Designing a minibinder against a TipAS domain

A tryptophan, with a second one eight residues before it, marks the helical site we are studying on a TipAS antibiotic-recognition domain-containing protein from Mycobacteroides. Around the pair lie more aromatic rings and some charged side chains.

Target sequence: MPKSNESPLLGEFFSKLSFSDFWCGTTKADWIRIKTESDRLLADLAAAKREGIEAGSQRANALAEAHRLGIETYYDCTAEMQVCLAQMYVADDRFRAYHDDAEPGLAQWLHDVVIASHDTAATT

Starting 67-residue binder: NLANILYHIRINYLAQVAPPPSSEEAARERERKRRALRRNIRDVIEIAEEEGDEESARDARELLALV

The two are predicted to dock like this:
Amino acid sequence: MPKSNESPLLGEFFSKLSFSDFWCGTTKADWIRIKTESDRLLADLAAAKREGIEAGSQRANALAEAHRLGIETYYDCTAEMQVCLAQMYVADDRFRAYHDDAEPGLAQWLHDVVIASHDTAATT
Amino acid sequence: NLANILYHIRINYLAQVAPPPSSEEAARERERKRRALRRNIRDVIEIAEEEGDEESARDARELLALV
């Protein structure tokens, strides 16, 4: 993993990270299901970008929520934590490549979708 | 592939296990969390090997050695 822990913002992210009972009870079958769901979401995100779905749209906001719920498999994920993770997607070469291999520019697009989705939700 | 799963495991390691504990109670909790993460990494290794995903298996083994 890149040296993201040197940033003060990442230090705040790590300090808020919960450790849930998920890690104690998760089985191999659960990991296979989680992998399948992650692959499906990645394909859905890639398809949405190829279709020209724009950050801030209703469809993009629904995808951002699906992404947030996927993260909650691992730990509690607030809007702020999701934004921090999206910033890591574009900064971390490995995580950027994971997304961009599915669709060119996907990491940056997903980052923009996440930011925009919380701008809309945060106004309430 | 298993890169997304391994990334989130690494994040948990950095947050929950890597920092030195501030008390005996924190040290016991850190060790419990470490054991839980290591068990999950072993399951991920098995999945990678069953799928023939040598890159993910190598990455998972490196993470296991770190944790």

The structures and binding outcomes here all come from computation, not measurement. Each trial mutates the baseline, the best binder so far, and is compared with it.

Trial 1. Problem: Should we expect p.Arg10Asp, p.Arg32Trp and p.Glu51Asn to boost binding? Solution: No, expect a steep decline, with no reliable pose. Binder Arg10, in helix 1, sits near the like-charged target Arg94, so an acid looks sensible. But in helix 2, Arg32 only grazes the target, and neutralising Glu51 forfeits a salt bridge to target Lys35. We cannot assign blame.

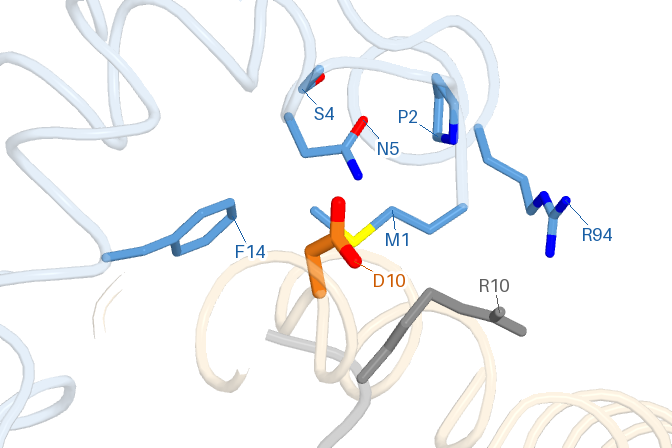
Close-up of p.Arg10Asp overlaid on the baseline pose near target Phe14 and Arg94, with the old side chain gray, the new one orange and target residues blue. Only one of the repeated predictions is pictured each time, with dashes for its possible hydrogen bonds; the text follows the consensus of the predictions, so the two can differ.

Trial 2. Problem: How would binding shift with p.His8Asp, p.Lys33Glu, p.Ile47Val and p.Glu50Arg? Solution: It would likely weaken greatly, and no dependable pose emerges. In the baseline, His8 hydrogen-bonds to target Tyr75, Lys33 touches target Phe19, Ile47 covers target Trp31 and Ile32, and Glu50 pairs with target Lys28. Arginine could turn that last attraction into repulsion.

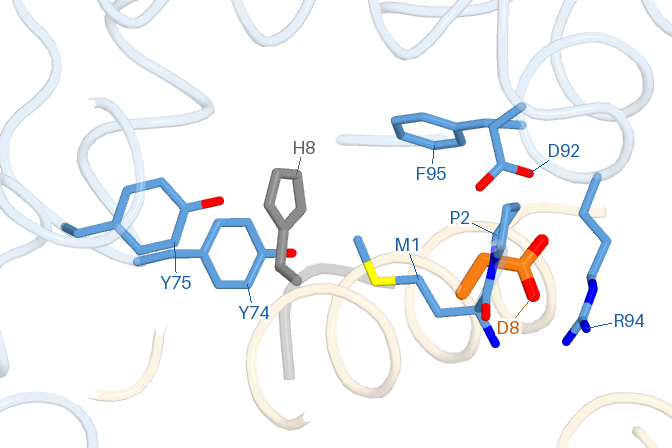
Close-up of p.His8Asp overlaid on the baseline pose near target Tyr74 and Tyr75.

Trial 3. Problem: Characterise the effect of p.Asn1Thr, p.Asn40Gly and p.Asp43Ile. Solution: Unfavourable: predicted binding suffers. Binder residue 1 trades target Tyr98 for a backbone hydrogen bond to target Asp39, and Ile43 reaches target Trp31. Glycine, however, gives up Asn40's hydrogen bonds to target Trp31 and the Trp23 backbone, and may destabilise helix 2.

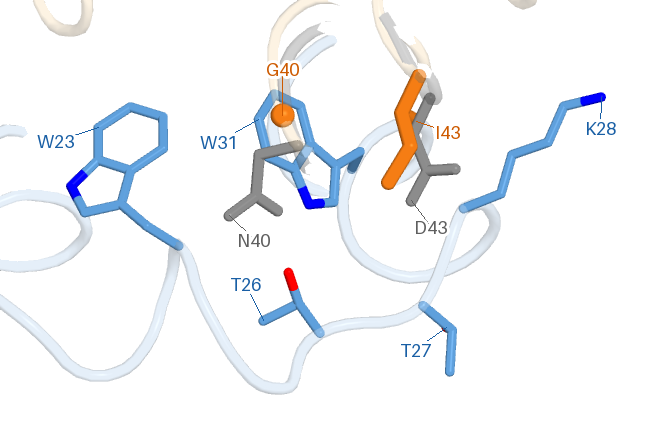
Close-up of p.Asp43Ile and p.Asn40Gly with target Trp23, Lys28 and Trp31.

Trial 4. Problem: Are p.Leu2Ser, p.Arg10Tyr and p.Gln16Phe likely to help? Solution: No, expect about the same binding, so the baseline stays. Binder Phe16 lies along target Leu17, Ser18 and Phe19 but loses glutamine's hydrogen bond to the Leu17 backbone. Tyr10 meets target Pro2, while Ser2 nearly lets go of target Lys35. Gains and losses may cancel.

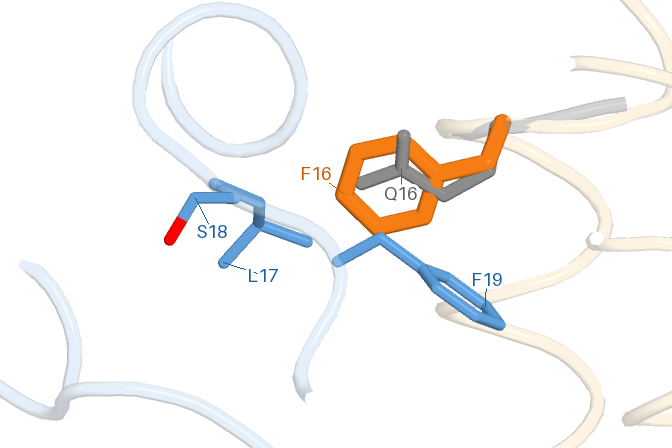
Close-up of p.Gln16Phe with target Leu17, Ser18 and Phe19.

Trial 5. Problem: What happens to binding if the binder takes on p.Lys33Gly, p.Leu37Phe and p.Ile47Glu? Solution: It would probably weaken sharply, leaving no trustworthy pose. All three lie in helix 2, where Lys33 and Leu37 rest on target Phe19 and Ile47 on target Trp31 and Ile32. A charge on that greasy patch could be costly, as could glycine within a helix.

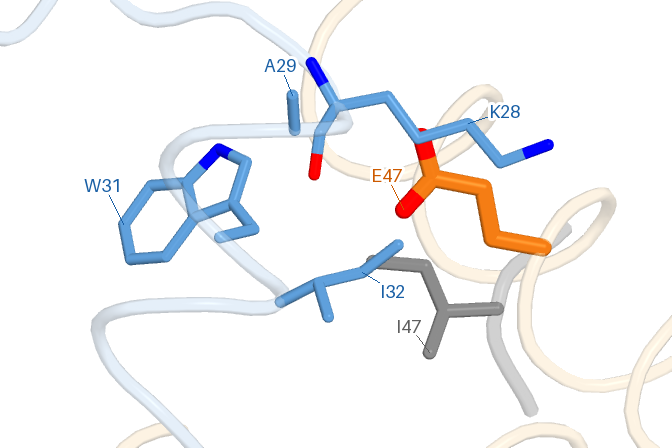
Close-up of p.Ile47Glu overlaid on the baseline pose near target Lys28, Trp31 and Ile32.

Trial 6. Problem: Describe the effect of p.Gln16Glu and p.Val44Ala. Solution: Very unfavourable: modelled binding suffers badly. Binder residue 16 moves its hydrogen bond from the backbone of target Leu17 to that of Phe19. Alanine loses Val44's contact with target Trp31, and nearby Ile47 leaves target Ile32. Thinner hydrophobic cover is one possible cause, the new charge another.

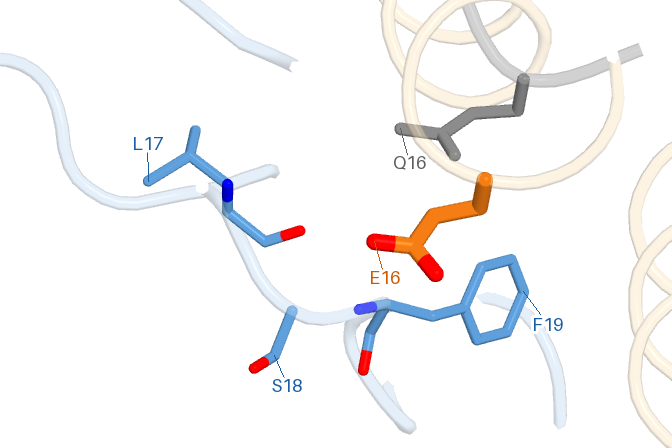
Close-up of p.Gln16Glu with target Leu17, Ser18 and Phe19.

Trial 7. Problem: Should we expect a boost from p.Ala3Thr, p.Leu37Met, p.Asn40His and p.Val44Lys? Solution: No, expect a large decline and no credible pose. Baseline Ala3 touches target Tyr98, while Leu37, Asn40 and Val44 line target Trp23 and Trp31. Histidine may not reproduce the amide's hydrogen bonds, and lysine brings charge to a nonpolar contact.

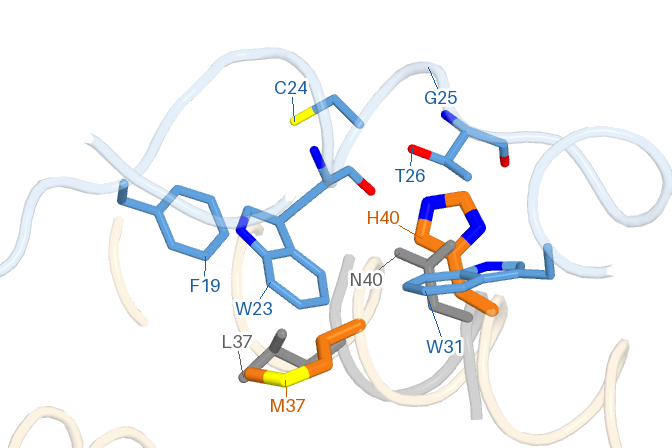
Close-up of p.Asn40His and p.Leu37Met overlaid on the baseline pose near target Phe19, Trp23 and Trp31.

Trial 8. Problem: How would binding respond to p.Leu2Thr, p.Asn12Asp and p.Asn40Tyr? Solution: It would likely fall a long way, and the pose is uncertain. Binder Leu2 normally touches target Lys35. Asp12 would put a charge against target Phe19 and Trp23, and Tyr40 replaces the amide bridging the target's tryptophans. Either could hurt.

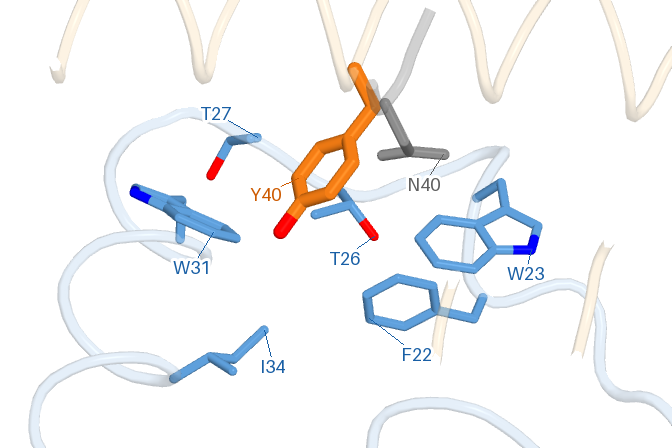
Close-up of p.Asn40Tyr with target Trp23, Thr26 and Trp31.

Trial 9. Problem: Characterise the effect of p.Gln16Asn and p.Asp43Leu. Solution: Favourable: predicted binding improves, and both mutations enter the baseline. Where binder Asp43 touched only target Lys28, leucine also reaches Thr27 and Trp31. Asn16 keeps target Phe19 but loses the bond to Leu17. Added hydrophobic packing plausibly helps, although the similar Ile43 did not rescue trial 3.

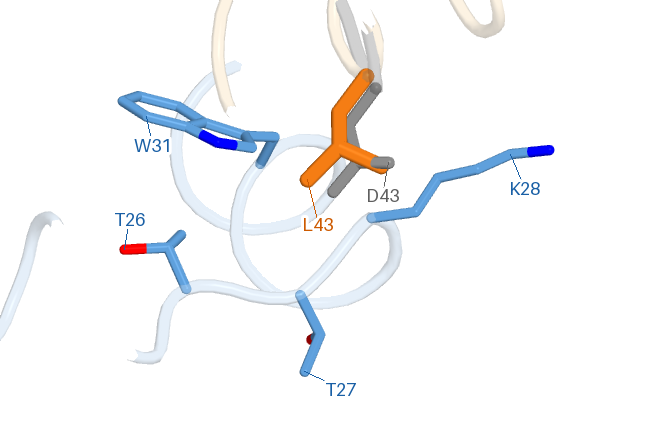
Close-up of p.Asp43Leu with target Thr27, Lys28 and Trp31.

Trial 10. Problem: Will p.Ile11Leu, p.Asn12Ile, p.Asn40Gln and p.Val44Ile strengthen binding? Solution: Yes, a boost is likely, and all four carry forward. Binder Leu11 picks up target Phe14 and Met88, and Ile12 adds target Leu17 and Tyr75. The longer Gln40 keeps asparagine's hydrogen bonds and adds one to the target Thr26 backbone. Ile44 restores a contact with target Trp31 that lapsed in trial 9. Fuller packing seems to pay, but the credit is shared.

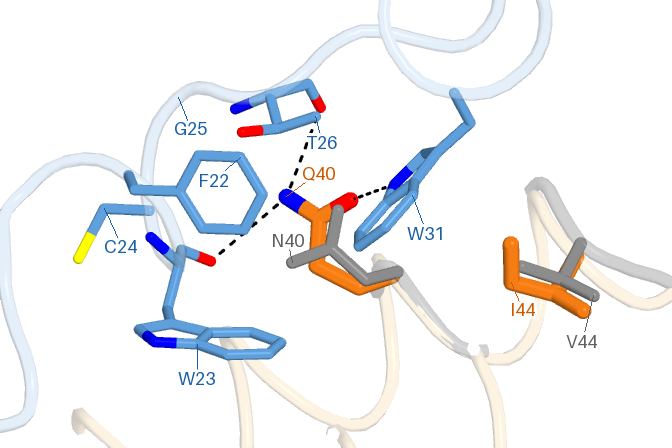
Close-up of p.Asn40Gln and p.Val44Ile with target Trp23, Thr26 and Trp31.

Trial 11. Problem: How would binding shift with p.Asn4Phe, p.Asn16Phe, p.Gln40Tyr and p.Asp59Glu? Solution: It would probably weaken greatly. Both phenylalanines broaden their contacts, and binder Tyr40 bonds along the target backbone from Phe22 to Thr26. Yet the hydrogen bond to target Trp31 disappears, as does the salt bridge from binder residue 59, in helix 3, to target Arg94. More contact need not mean a better fit.

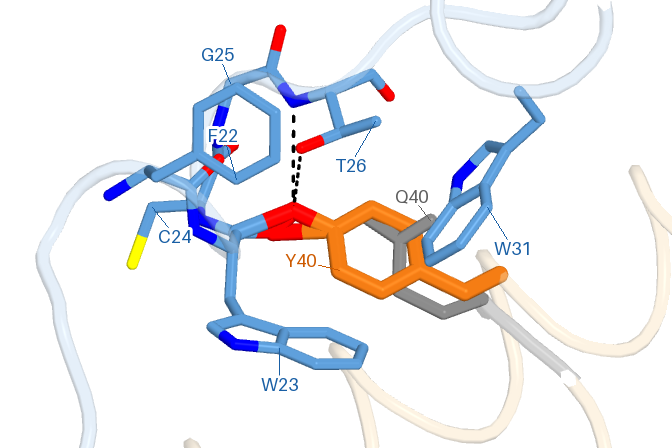
Close-up of p.Gln40Tyr with target Phe22, Trp23, Thr26 and Trp31.

Trial 12. Problem: Assess p.Leu2Val, p.Arg10Leu, p.Ile47Tyr and p.Glu51Gln. Solution: Strongly unfavourable: computed binding suffers, with no reliable pose. Baseline Arg10 hardly meets the target, but Leu2 and Glu51 both engage target Lys35. Glutamine cannot keep the salt bridge, and tyrosine may not fit isoleucine's place against target Trp31 and Ile32.

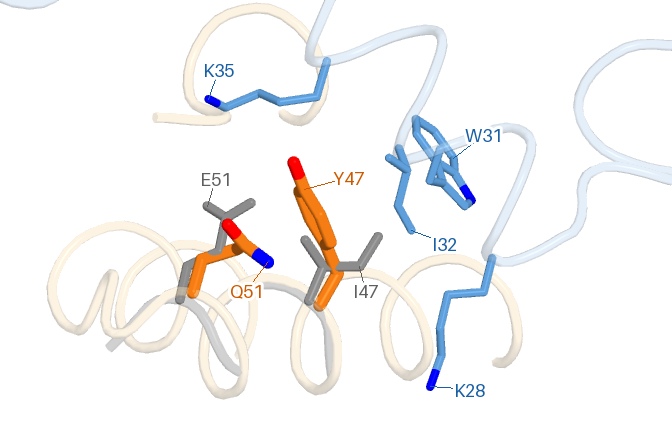
Close-up of p.Ile47Tyr and p.Glu51Gln with target Trp31, Ile32 and Lys35.

Trial 13. Problem: Should we expect p.Ala3Glu, p.Tyr7Pro and p.Ile47Val to boost binding? Solution: No, expect a sharp decline. Binder Glu3 still touches target Tyr98. Pro7 keeps target Phe95 but loses tyrosine's hydrogen bond to Asp92, and proline may distort helix 1. Val47, one carbon shorter than isoleucine, no longer reaches target Trp31.

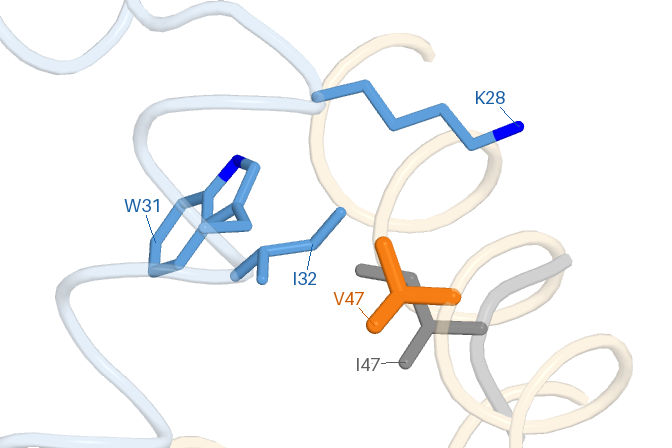
Close-up of p.Ile47Val with target Lys28, Trp31 and Ile32.

Trial 14. Problem: Which way would binding move with p.Asn1Ser, p.Ile12Gly and p.Gln40Asn? Solution: It would likely weaken. Binder Ser1 swaps target Tyr98 for a backbone bond to Asp39. Gly12 abandons target Phe19, Trp23 and Tyr75, and Asn40 falls short of target Thr26. These two undo contacts gained in trial 10, which may explain the decline.

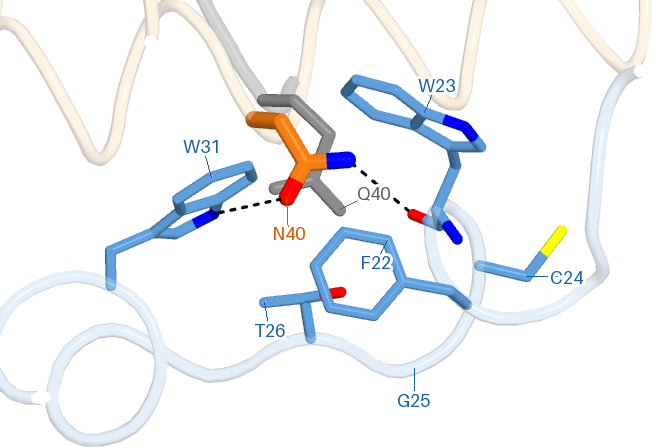
Close-up of p.Gln40Asn with target Trp23, Thr26 and Trp31.

Trial 15. Problem: Characterise the effect of p.Asn4Pro, p.Ile12Leu and p.Gln40Lys. Solution: Very unfavourable: predicted binding drops steeply. Binder Leu12 keeps isoleucine's partners, and Pro4 adds target Phe95, though it may strain helix 1. Lys40 loses the hydrogen bonds to target Trp23 and Trp31. Unlike an amide, its charged tip cannot accept a bond from the tryptophan ring's NH.

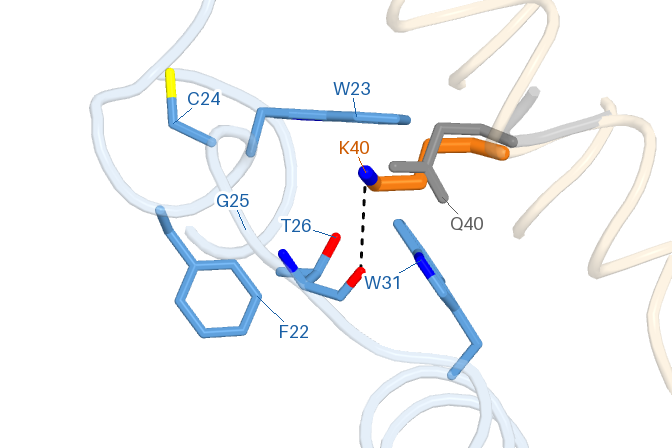
Close-up of p.Gln40Lys with target Trp23, Thr26 and Trp31.

Trial 16. Problem: Is a gain likely from p.His8Asn, p.Ala15Phe, p.Ala36Lys and p.Ile44Val? Solution: No, expect a large decline. Binder Asn8 still bonds to target Tyr75 but no longer lies against it. Phe15 leaves target Leu17 for Ser7, Leu10 and Gly11, and binder Ile12 loses Leu17 too. Lys36 and Val44 keep their partners. The bulky ring may unsettle helix 1, but the contacts do not single it out.

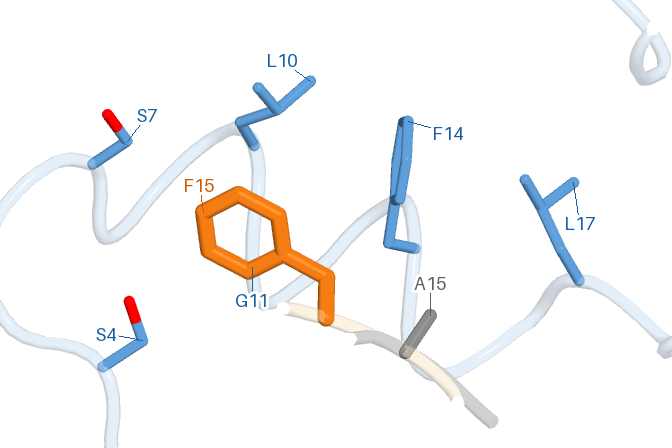
Close-up of p.Ala15Phe with target Leu10, Phe14 and Leu17.

Trial 17. Problem: How would binding shift with p.Ala15Glu and p.Lys33Met? Solution: It would probably weaken. Binder Met33 touches target Phe19 as lysine did, and Glu15 even adds a hydrogen bond to the target Ser15 backbone. The contacts do not explain the loss; perhaps a large, charged side chain sits poorly beside target Phe14 and Leu17.

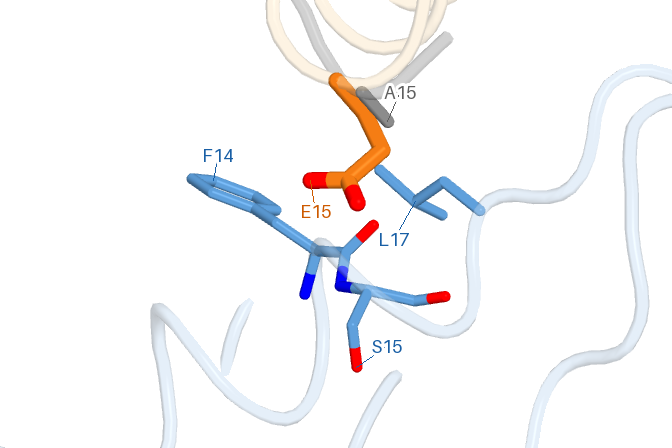
Close-up of p.Ala15Glu with target Phe14, Ser15 and Leu17.

Trial 18. Problem: Describe the effect of p.Ala3Phe, p.Asn4Leu and p.Ala18Arg. Solution: Favourable: modelled binding improves, and all three join the baseline. Binder residues 3 and 4 previously touched only target Tyr98. Both now reach target Phe95, and Phe3 also meets Arg94. Arg18, in a loop, makes no lasting contact, so hydrophobic packing on these rings is the likelier explanation.

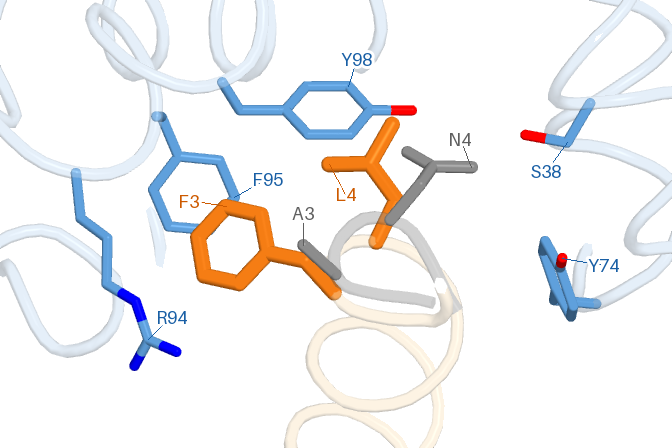
Close-up of p.Asn4Leu and p.Ala3Phe with target Arg94, Phe95 and Tyr98.

Trial 19. Problem: Should we expect p.Ile9Glu, p.Lys33His and p.Glu55Arg to boost binding? Solution: No, expect a steep decline. Binder His33 retains target Phe19, but Glu9 sets a charge against target Trp23, and Arg55 breaks helix 3's salt bridge from that position to target Arg94. Binder residues 12 and 16 also lose target Leu17. Either charge change could be responsible.

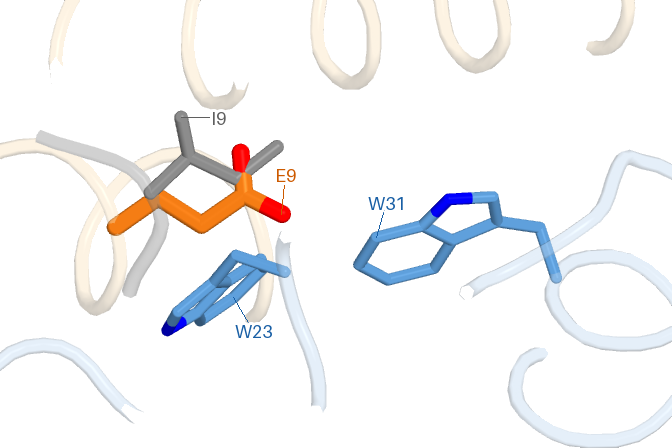
Close-up of p.Ile9Glu with target Trp23 and Trp31.

The best design overall is that of trial 18, which also carries the mutations of trials 9 and 10. It is predicted to bind far better than the start, with a confidently modelled interface.

Final sequence: NLFLILYHIRLIYLANVRPPPSSEEAARERERKRRALRRQIRLIIEIAEEEGDEESARDARELLALV

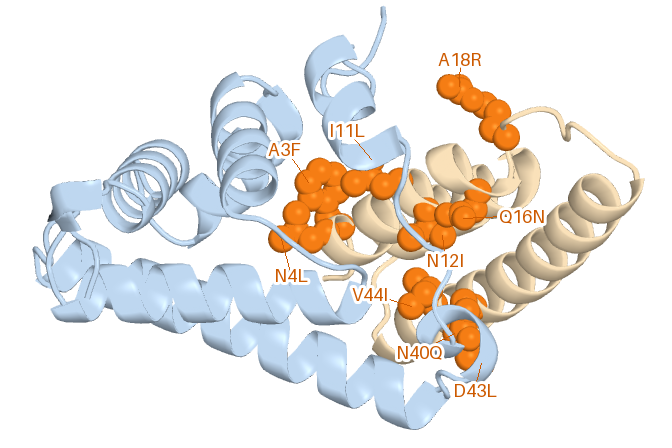
The final complex, with the target pale blue, the binder pale orange and side chains that differ from the start as orange spheres.

So what does this target want? Since mutations always came in groups, each preference is an inference. In binder helix 1, the predictions favour hydrophobic residues at 3 and 4 against target Phe95 and Tyr98, and aliphatic ones at 9, 11 and 12 against target Phe14, Phe19 and Trp23. They favour keeping Tyr7, His8 beside target Tyr75, and a small residue at 15.

In helix 2 they favour glutamine at 40, hydrogen-bonded to target Trp31 and the backbone of Trp23 and Thr26, with Leu43, Ile44 and Ile47 covering Trp31. Around this core they favour binder acids: 46 and 50 for target Lys28, 51 for Lys35, and 55 and 59 for Arg94. They disfavour charges against the aromatic patches, glycine or proline in the interface helices, lost salt bridges, and rings at 15, 40 or 47.